# Nanobody variants against a Granulosicoccus heme-binding protein

Target, the heme-binding protein from Granulosicoccus: MLNHRPELNDTSALLILEAARNHAIAIGVAQNIVIVDASGHMLAMCRMQGAKFLSIETATAKAVTAASIAAPTGNAPEEAGKLLGITTQGKFTNLKGGLPVIIDGQVAGAVGVGSGAPDQDIAVAQAGIDALMQALA

Starting nanobody, numbered sequentially: QVQLAETGGGLVQPGGARTLSCAASESVSKFVFMGWYRQAPGKPRELVAEIYSDGDEYYGDSLKGRFTISRDNAANTVNLQMNNLAPEDTALYYCNANAEKDKRYYSYWGQGTQVTVSS

The predicted pose of the binder on its target:
């Protein structure tokens, strides 16, 4: 028996990345934007000039976490989130700004955004996902 | 299911003003952020303005100073006041709202309202 799922590829990841970056430019916040596939492997990344460089790590963790849990990052109980971060050696994060890409009820990949305020990170990630959904419509 | 309905579009003369209104089927105070986008034929959809739950507002670069976004909790609307309209502002204007629900983020779009600035 085989599982079948839609999955992001490099073409869809670049589409997401461009739309997310354009949104970050429009709101005036330099960010790190990371797109991973359904298995948490990186497909694309942009470090905007002026973004906080440690947010490369947190944006990556947000993307990987969102893909793994099939949900936005930042909603685990505080103590559990800390322990998961320690146990996974930083691959799991309870920081807001990671959003899964859900197609037909299944995780196709995820977007992680760092260096802004939490709602700005989410808005940038969602702008990328919205662009993908419009293209798939 | 959240529904968004845009009103206020139509034909306007250059230099004119117009207010677009977006009515939501849920309280506008429950959204993480809401915004207005526009799309002219053959062009990508672009951000016009967005407003966050804390009241922070952001605008597209060329639109600053001419357009104002506001949230009206009593009327349950998000409004876009557009001043000094030019033919370049002709586009289909969309309302967008974003909510977190059951630990998931949802992005909702209206059908759009056409604004046409006649030369």
């Amino acid at each position: 028996m085989l599982n079948h799922r839609p999955e992001l590829n490099d073409t869809s990841a670049l589409l997401i990345l461009e739309a997310a970056r354009n949104h970050a430019i429009a709101i005036g916040v330099a960010q790190n934007i990371v797109i991973v596939d359904a298995s948490g492997h990186m497909l694309a990344m942009c470090r905007m000039q002026g973004a906080k460089f440690l947010s490369i790590e947190t944006a990556t963790a947000k993307a990987v976490t969102a893909a793994s849990i099939a949900a936005p990052t930042g909603n685990a109980p505080e103590e559990a989130g800390k322990l998961l971060g320690i146990t996974t050696q930083g691959k799991f994060t309870n920081l807001k700004g990671g959003l899964p890409v859900i197609i037909d009820g299944q995780v196709a990949g995820a977007v992680g955004v760092g260096s802004g305020a939490p709602d700005q990170d989410i808005a940038v990630a969602q702008a990328g996902i919205d662009a993908l959904m419009q293209a798939l419509a | 299911q959240v529904q968004l309905a845009e009103t206020g579009g139509g034909l306007v003369q250059p230099g004119g003003a117009r207010t677009l209104s977006c009515a939501a089927s849920e309280s506008v105070s429950k959204f993480v952020f809401m915004g207005w986008y526009r799309q002219a034929p053959g062009k990508p959809r672009e951000l016009v303005a967005e407003i966050y739950s804390d009241g922070d507002e952001y605008y597209g670069d060329s639109l600053k100073g001419r357009f104002t976004i506001s949230r009206d909790n009593a009327a349950n609307t998000v409004n876009l006041q557009m001043n000094n309209l030019a033919p370049e502002d002709t586009a289909l204007y969309y309302c967008n709202a974003n909510a977190e629900k059951d630990k998931r983020y949802y992005s909702y779009w209206g059908q759009g309202t056409q604004v046409t600035v006649s030369s």

All structures and effects on binding came from computational prediction, not laboratory measurement.

## 1. E100R

E100R reversed the charge of a binder CDR3 residue that hydrogen-bonded to target N75 and formed a salt bridge with target K96. For predicted binding, the edit was very harmful. No reliable pose emerged, possibly because arginine repelled K96. The starting design remained the template, the best design so far.

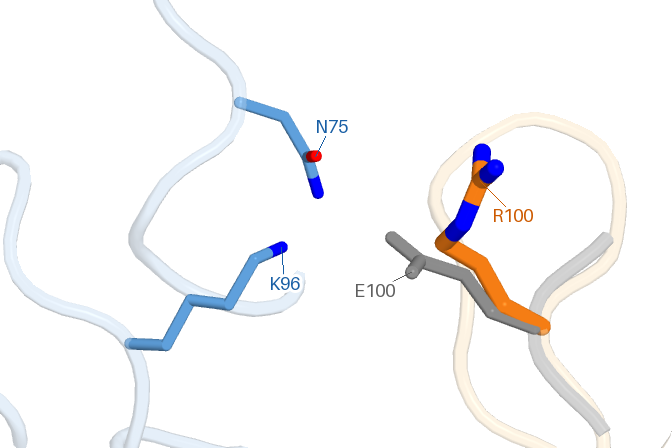
E100R laid onto the template's pose near target N75 and K96, with the old side chain gray, the new one orange and target residues blue. Each close-up shows one of several predicted models, with close polar atoms joined by dashes; some don't hold up in repeat predictions, and the text doesn't count them.

## 2. N98L and R104N

These edits replaced CDR3 residues N98, which grazed target Q126 and D130, and R104, which grazed target P72 and I102. Bearing both, the binder was predicted to bind more strongly and became the template. L98 packed against target Q126 and binder Y37 hydrogen-bonded to target H23, while binder Y52 lost its Q120 contact and E100 its N75 bond. Leucine's nonpolar surface may have helped, though neither edit was tested alone.

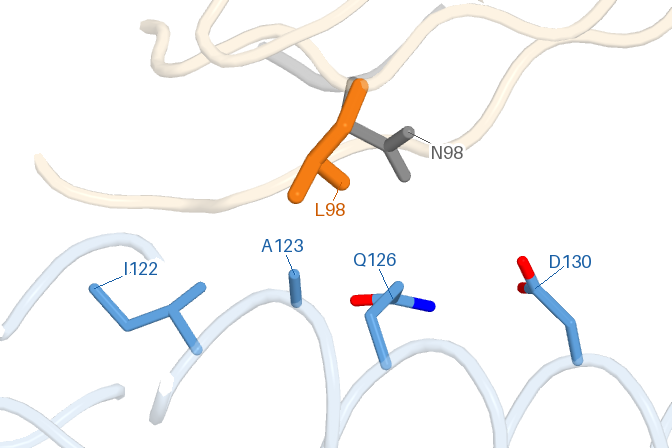
N98L with target I122, A123, Q126 and D130.

## 3. F33Y

F33Y added a hydroxyl to the CDR1 ring resting on target A123. The variant's modelled binding was judged better, and it was carried forward. Y33 still rested on A123, and binder R45 lost a hydrogen bond to target Q134, so the contacts did not explain the gain.

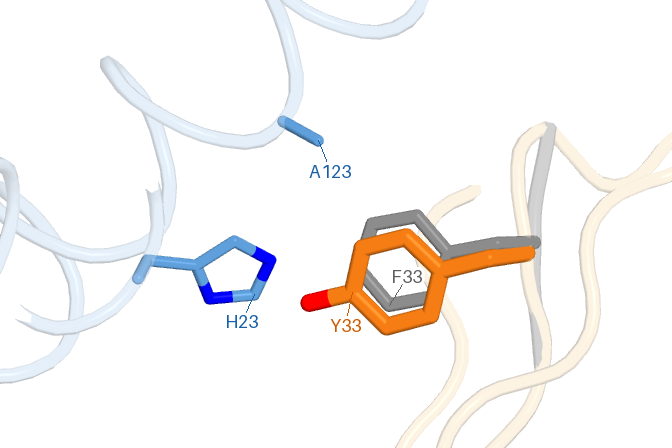
F33Y with target H23 and A123.

## 4. Y58S

Y58S removed a CDR2 ring that lay against target I27. Relative to the template, which was kept, the predicted interaction was neither stronger nor weaker. Serine still touched I27, suggesting that this contact did not require a ring.

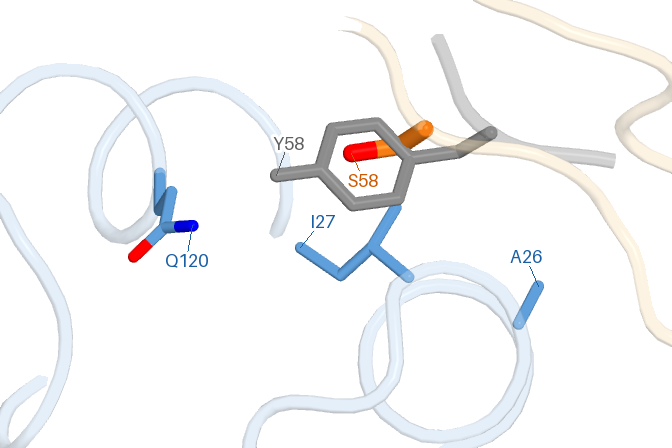
Y58S with target A26, I27 and Q120.

## 5. K103G

K103G removed a CDR3 side chain that leaned on target N75. The edit seemed to enhance predicted affinity and joined the template. G103 hydrogen-bonded to N75 through its backbone, perhaps because the more flexible loop settled there more easily.

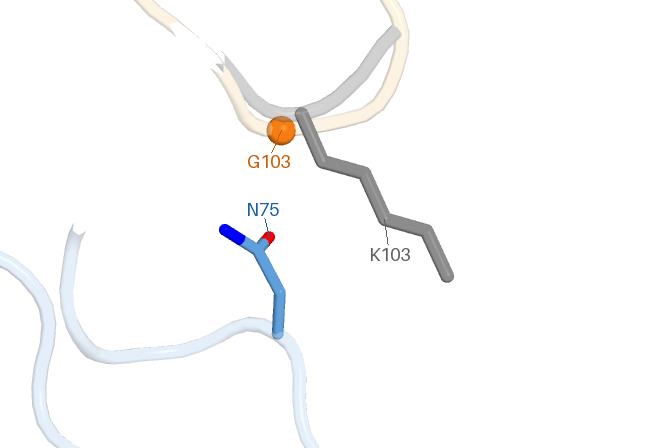
K103G with target N75.

## 6. Y33F and Y52W

Y33F removed the hydroxyl from the ring on target A123, while Y52W enlarged a CDR2 ring touching target D119 and A123. For computed binding, the pair was severely harmful, and the template stood. The binder could not be placed with confidence. Undoing the favorable F33Y may have contributed, but the edits' effects could not be separated.

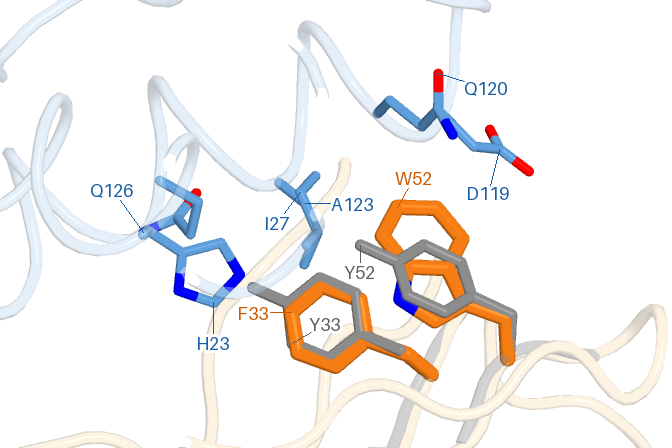
Y52W and Y33F laid onto the template's pose, with target H23, I27, D119, Q120, A123 and Q126.

## 7. V32K

V32K put a positive charge where a CDR1 valine had touched target D119. With this edit, the binder was expected to bind about as strongly, so the template stayed. K32 formed a salt bridge with D119, whose benefit may have been offset by lost packing and the cost of shedding water.

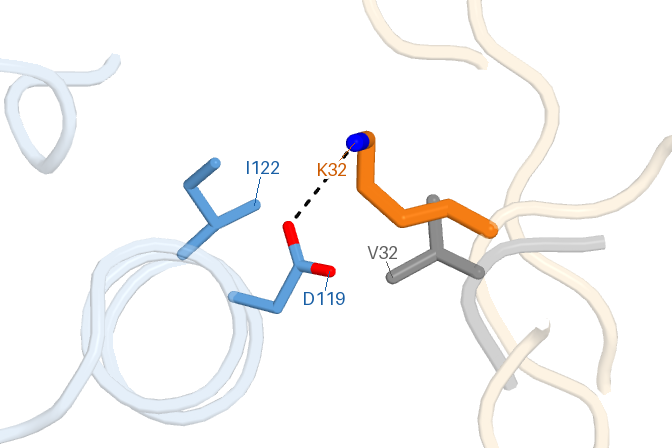
V32K with target D119 and I122.

## 8. L98D and G103R

These edits placed charges at binder L98, which packed against target Q126, and G103, whose backbone bonded to target N75. Predicted binding was judged far worse than the template's, and both were dropped. No dependable pose was found. Aspartate may have been costly to bury in leucine's place, though arginine could also have disturbed the loop.

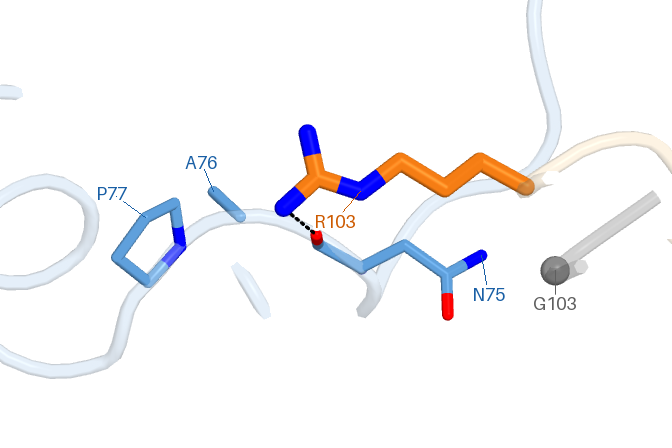
G103R with target N75, A76 and P77.

## 9. Y58A and N104S

These edits shortened binder Y58, which lay on target I27, and N104, which brushed target P72. Together they made the modelled interaction weaker and were not kept. Both contacts persisted, but binder Q39 and R45 lost contacts with target Q134, and G103 lost its N75 bond. Binder L47, Y52 and S53 gained contacts with target A26, Q120 and D119, respectively, suggesting a shift into a less favorable fit.

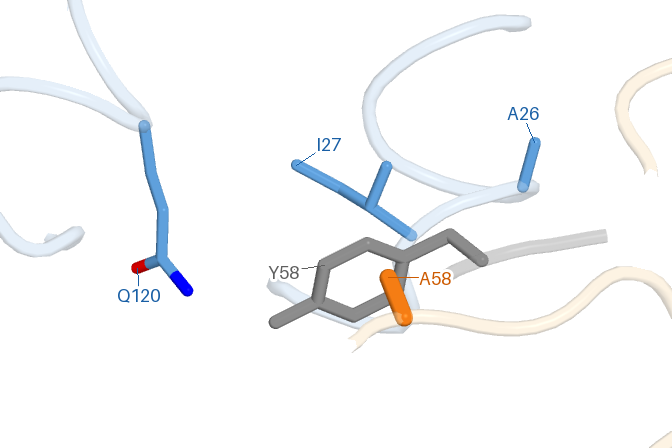
Y58A with target A26, I27 and Q120.

## 10. V32K and Y52W

This variant changed binder V32, which touched target D119, and Y52, which touched target D119 and A123. The pair appeared to enhance predicted affinity, giving a new template. K32 both packed against D119 and formed a salt bridge with it, while W52 spanned target I27, D119, Q120 and A123. Since V32K alone had been neutral, the broader ring probably made the difference, perhaps in cooperation with lysine.

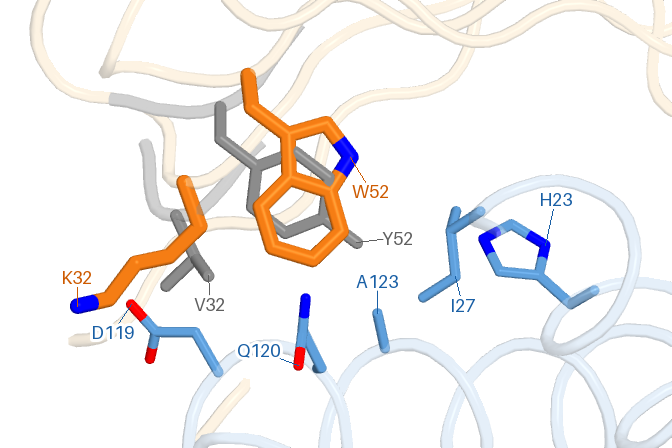
Y52W and V32K with target H23, I27, D119, Q120 and A123.

## 11. V28I and K32S

In CDR1, V28I changed a residue with no lasting target contact, and K32S removed the partner of target D119. For predicted binding, the edits were very harmful, and the template was retained. Neither new residue held a target contact. Binder Y37 and R45 lost hydrogen bonds to target H23 and D130, although binder E50 gained packing against H23. Losing the charge pair was the likelier cause, but it was not isolated.

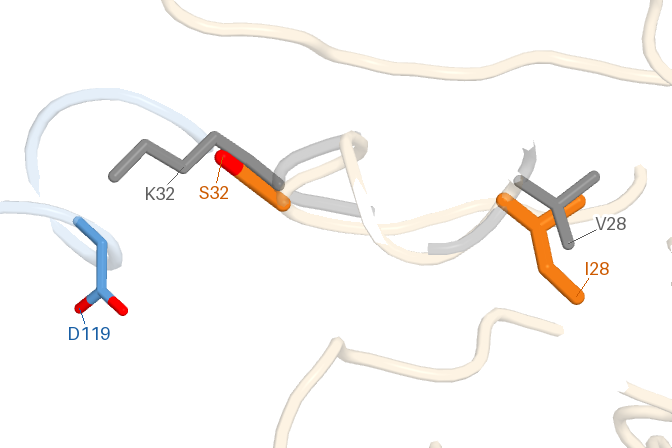
K32S and V28I with target D119.

## 12. W52Y and Y105M

W52Y shrank the ring covering target I27, D119, Q120 and A123, while Y105M replaced a CDR3 ring on target P72, L99 and I122. Bearing both, the binder was predicted to bind less strongly and was set aside. Y52 kept only D119 and A123, and M105 only I122. Binder K32 lost its D119 packing, while binder L47 reached target H23. Reduced nonpolar coverage plausibly explained the decline.

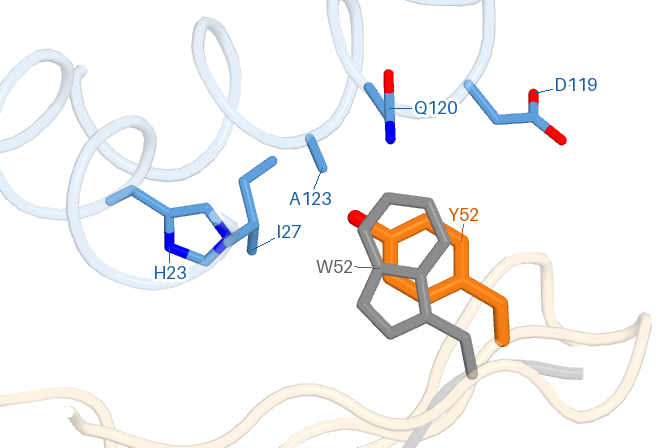
W52Y with target H23, I27, D119, Q120 and A123.

## 13. Y58F

Y58F took the hydroxyl off a ring that by then touched target A26 and I27. Computed binding was judged about equivalent, leaving the template unchanged. Phenylalanine kept both contacts, so the hydroxyl probably contributed little.

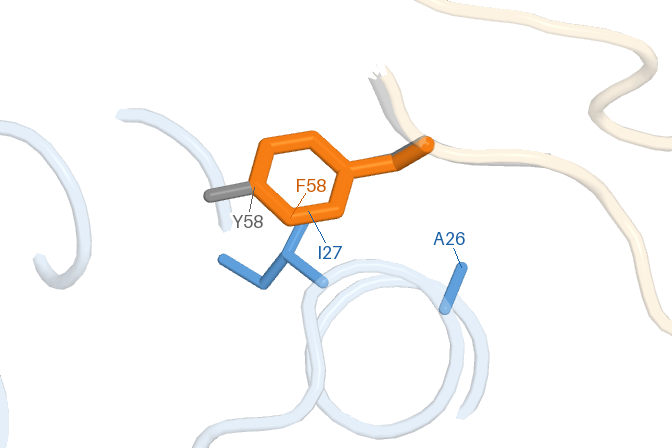
Y58F with target A26 and I27.

## 14. N104W and Y105L

N104W enlarged a residue that skimmed target P72, and Y105L replaced the ring on target P72, L99 and I122. Relative to the template, the predicted interaction was weaker, and neither edit was adopted. W104 packed against target A71 and P72, L105 kept tyrosine's partners, and binder E100 gained a salt bridge with target K96. These contacts did not account for the loss.

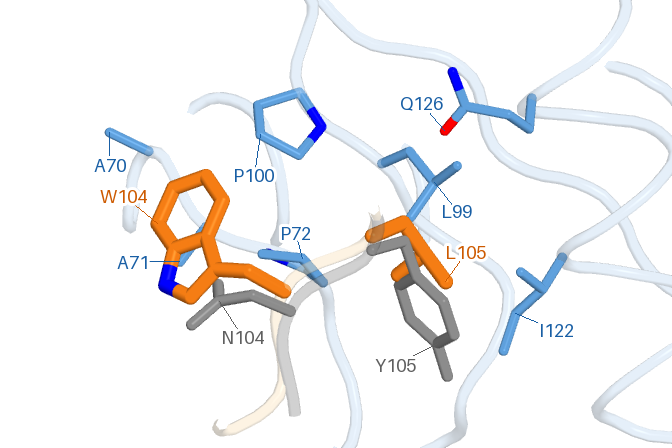
Y105L and N104W with target A70, A71, P72, L99, P100, I122 and Q126.

## 15. K30S and G103K

K30S changed a CDR1 residue without a stable target contact, and G103K restored lysine where the backbone bonded to target N75. The pair seemed to leave predicted affinity intact, and the template stayed. K103 kept that bond and also leaned on N75, while binder K32 lost its packing against target D119. The backbone bond apparently did not require glycine.

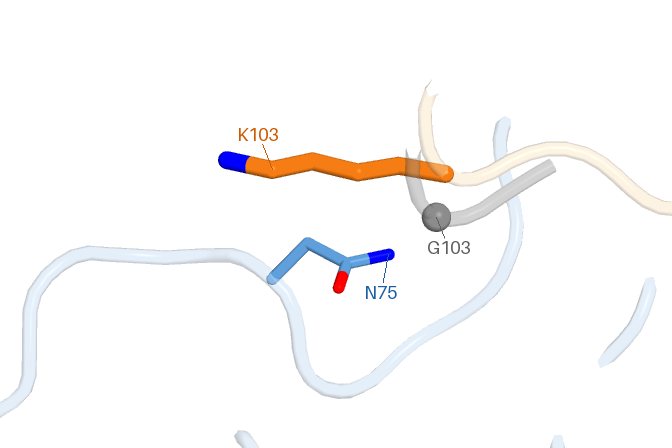
G103K with target N75.

## 16. Y58L

Y58L swapped the ring on target A26 and I27 for a branched side chain. For modelled binding, the edit was very harmful and was discarded. L58 touched only I27. Binder W52, K32 and R45 lost contacts with target I27, D119 and D130, respectively, while binder L47 met target H23. Because serine had been tolerated earlier, leucine's shape may have mattered more than the missing ring.

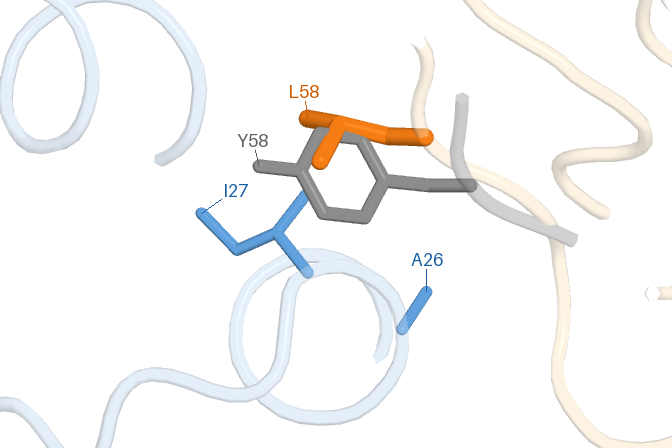
Y58L with target A26 and I27.

## Final design and what the predictions favored

Variant 10 was the best overall, carrying V32K, F33Y, Y52W, N98L, K103G and R104N. Its interface was confidently modelled, and its predicted binding far exceeded that of the starting design.

Final sequence: QVQLAETGGGLVQPGGARTLSCAASESVSKFKYMGWYRQAPGKPRELVAEIWSDGDEYYGDSLKGRFTISRDNAANTVNLQMNNLAPEDTALYYCNALAEKDGNYYSYWGQGTQVTVSS

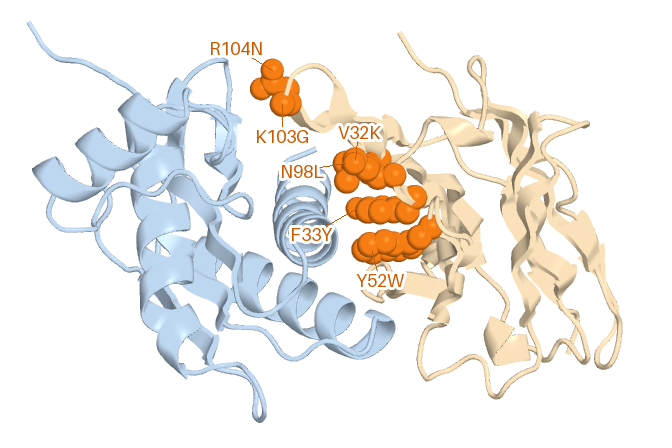
The final complex, with the target pale blue, the binder pale orange and side chains differing from the start as orange spheres.

The predictions favored aromatic cover for the target's nonpolar surface: binder Y33 on A123, W52 reaching from I27 to A123, and Y105 across P72, L99 and I122. Alongside W52, they favored lysine at 32, opposite target D119. Leucine at 98, adopted together with N104, supplied packing on target Q126, while position 103 offered target N75 a backbone bond with either glycine or lysine. Position 58 accepted tyrosine, phenylalanine or, in an earlier template, serine.

Unedited binder residues completed the interface: Y37 and E50 at target H23, and Q39, R45, S107 and W109 along target Q126, D130 and Q134.

The predictions argued most directly against arginine at 100 and leucine at 58. On evidence from paired edits, they also disfavored combining D98 with R103 or A58 with S104, and giving up Y33, K32 or the ring at 105.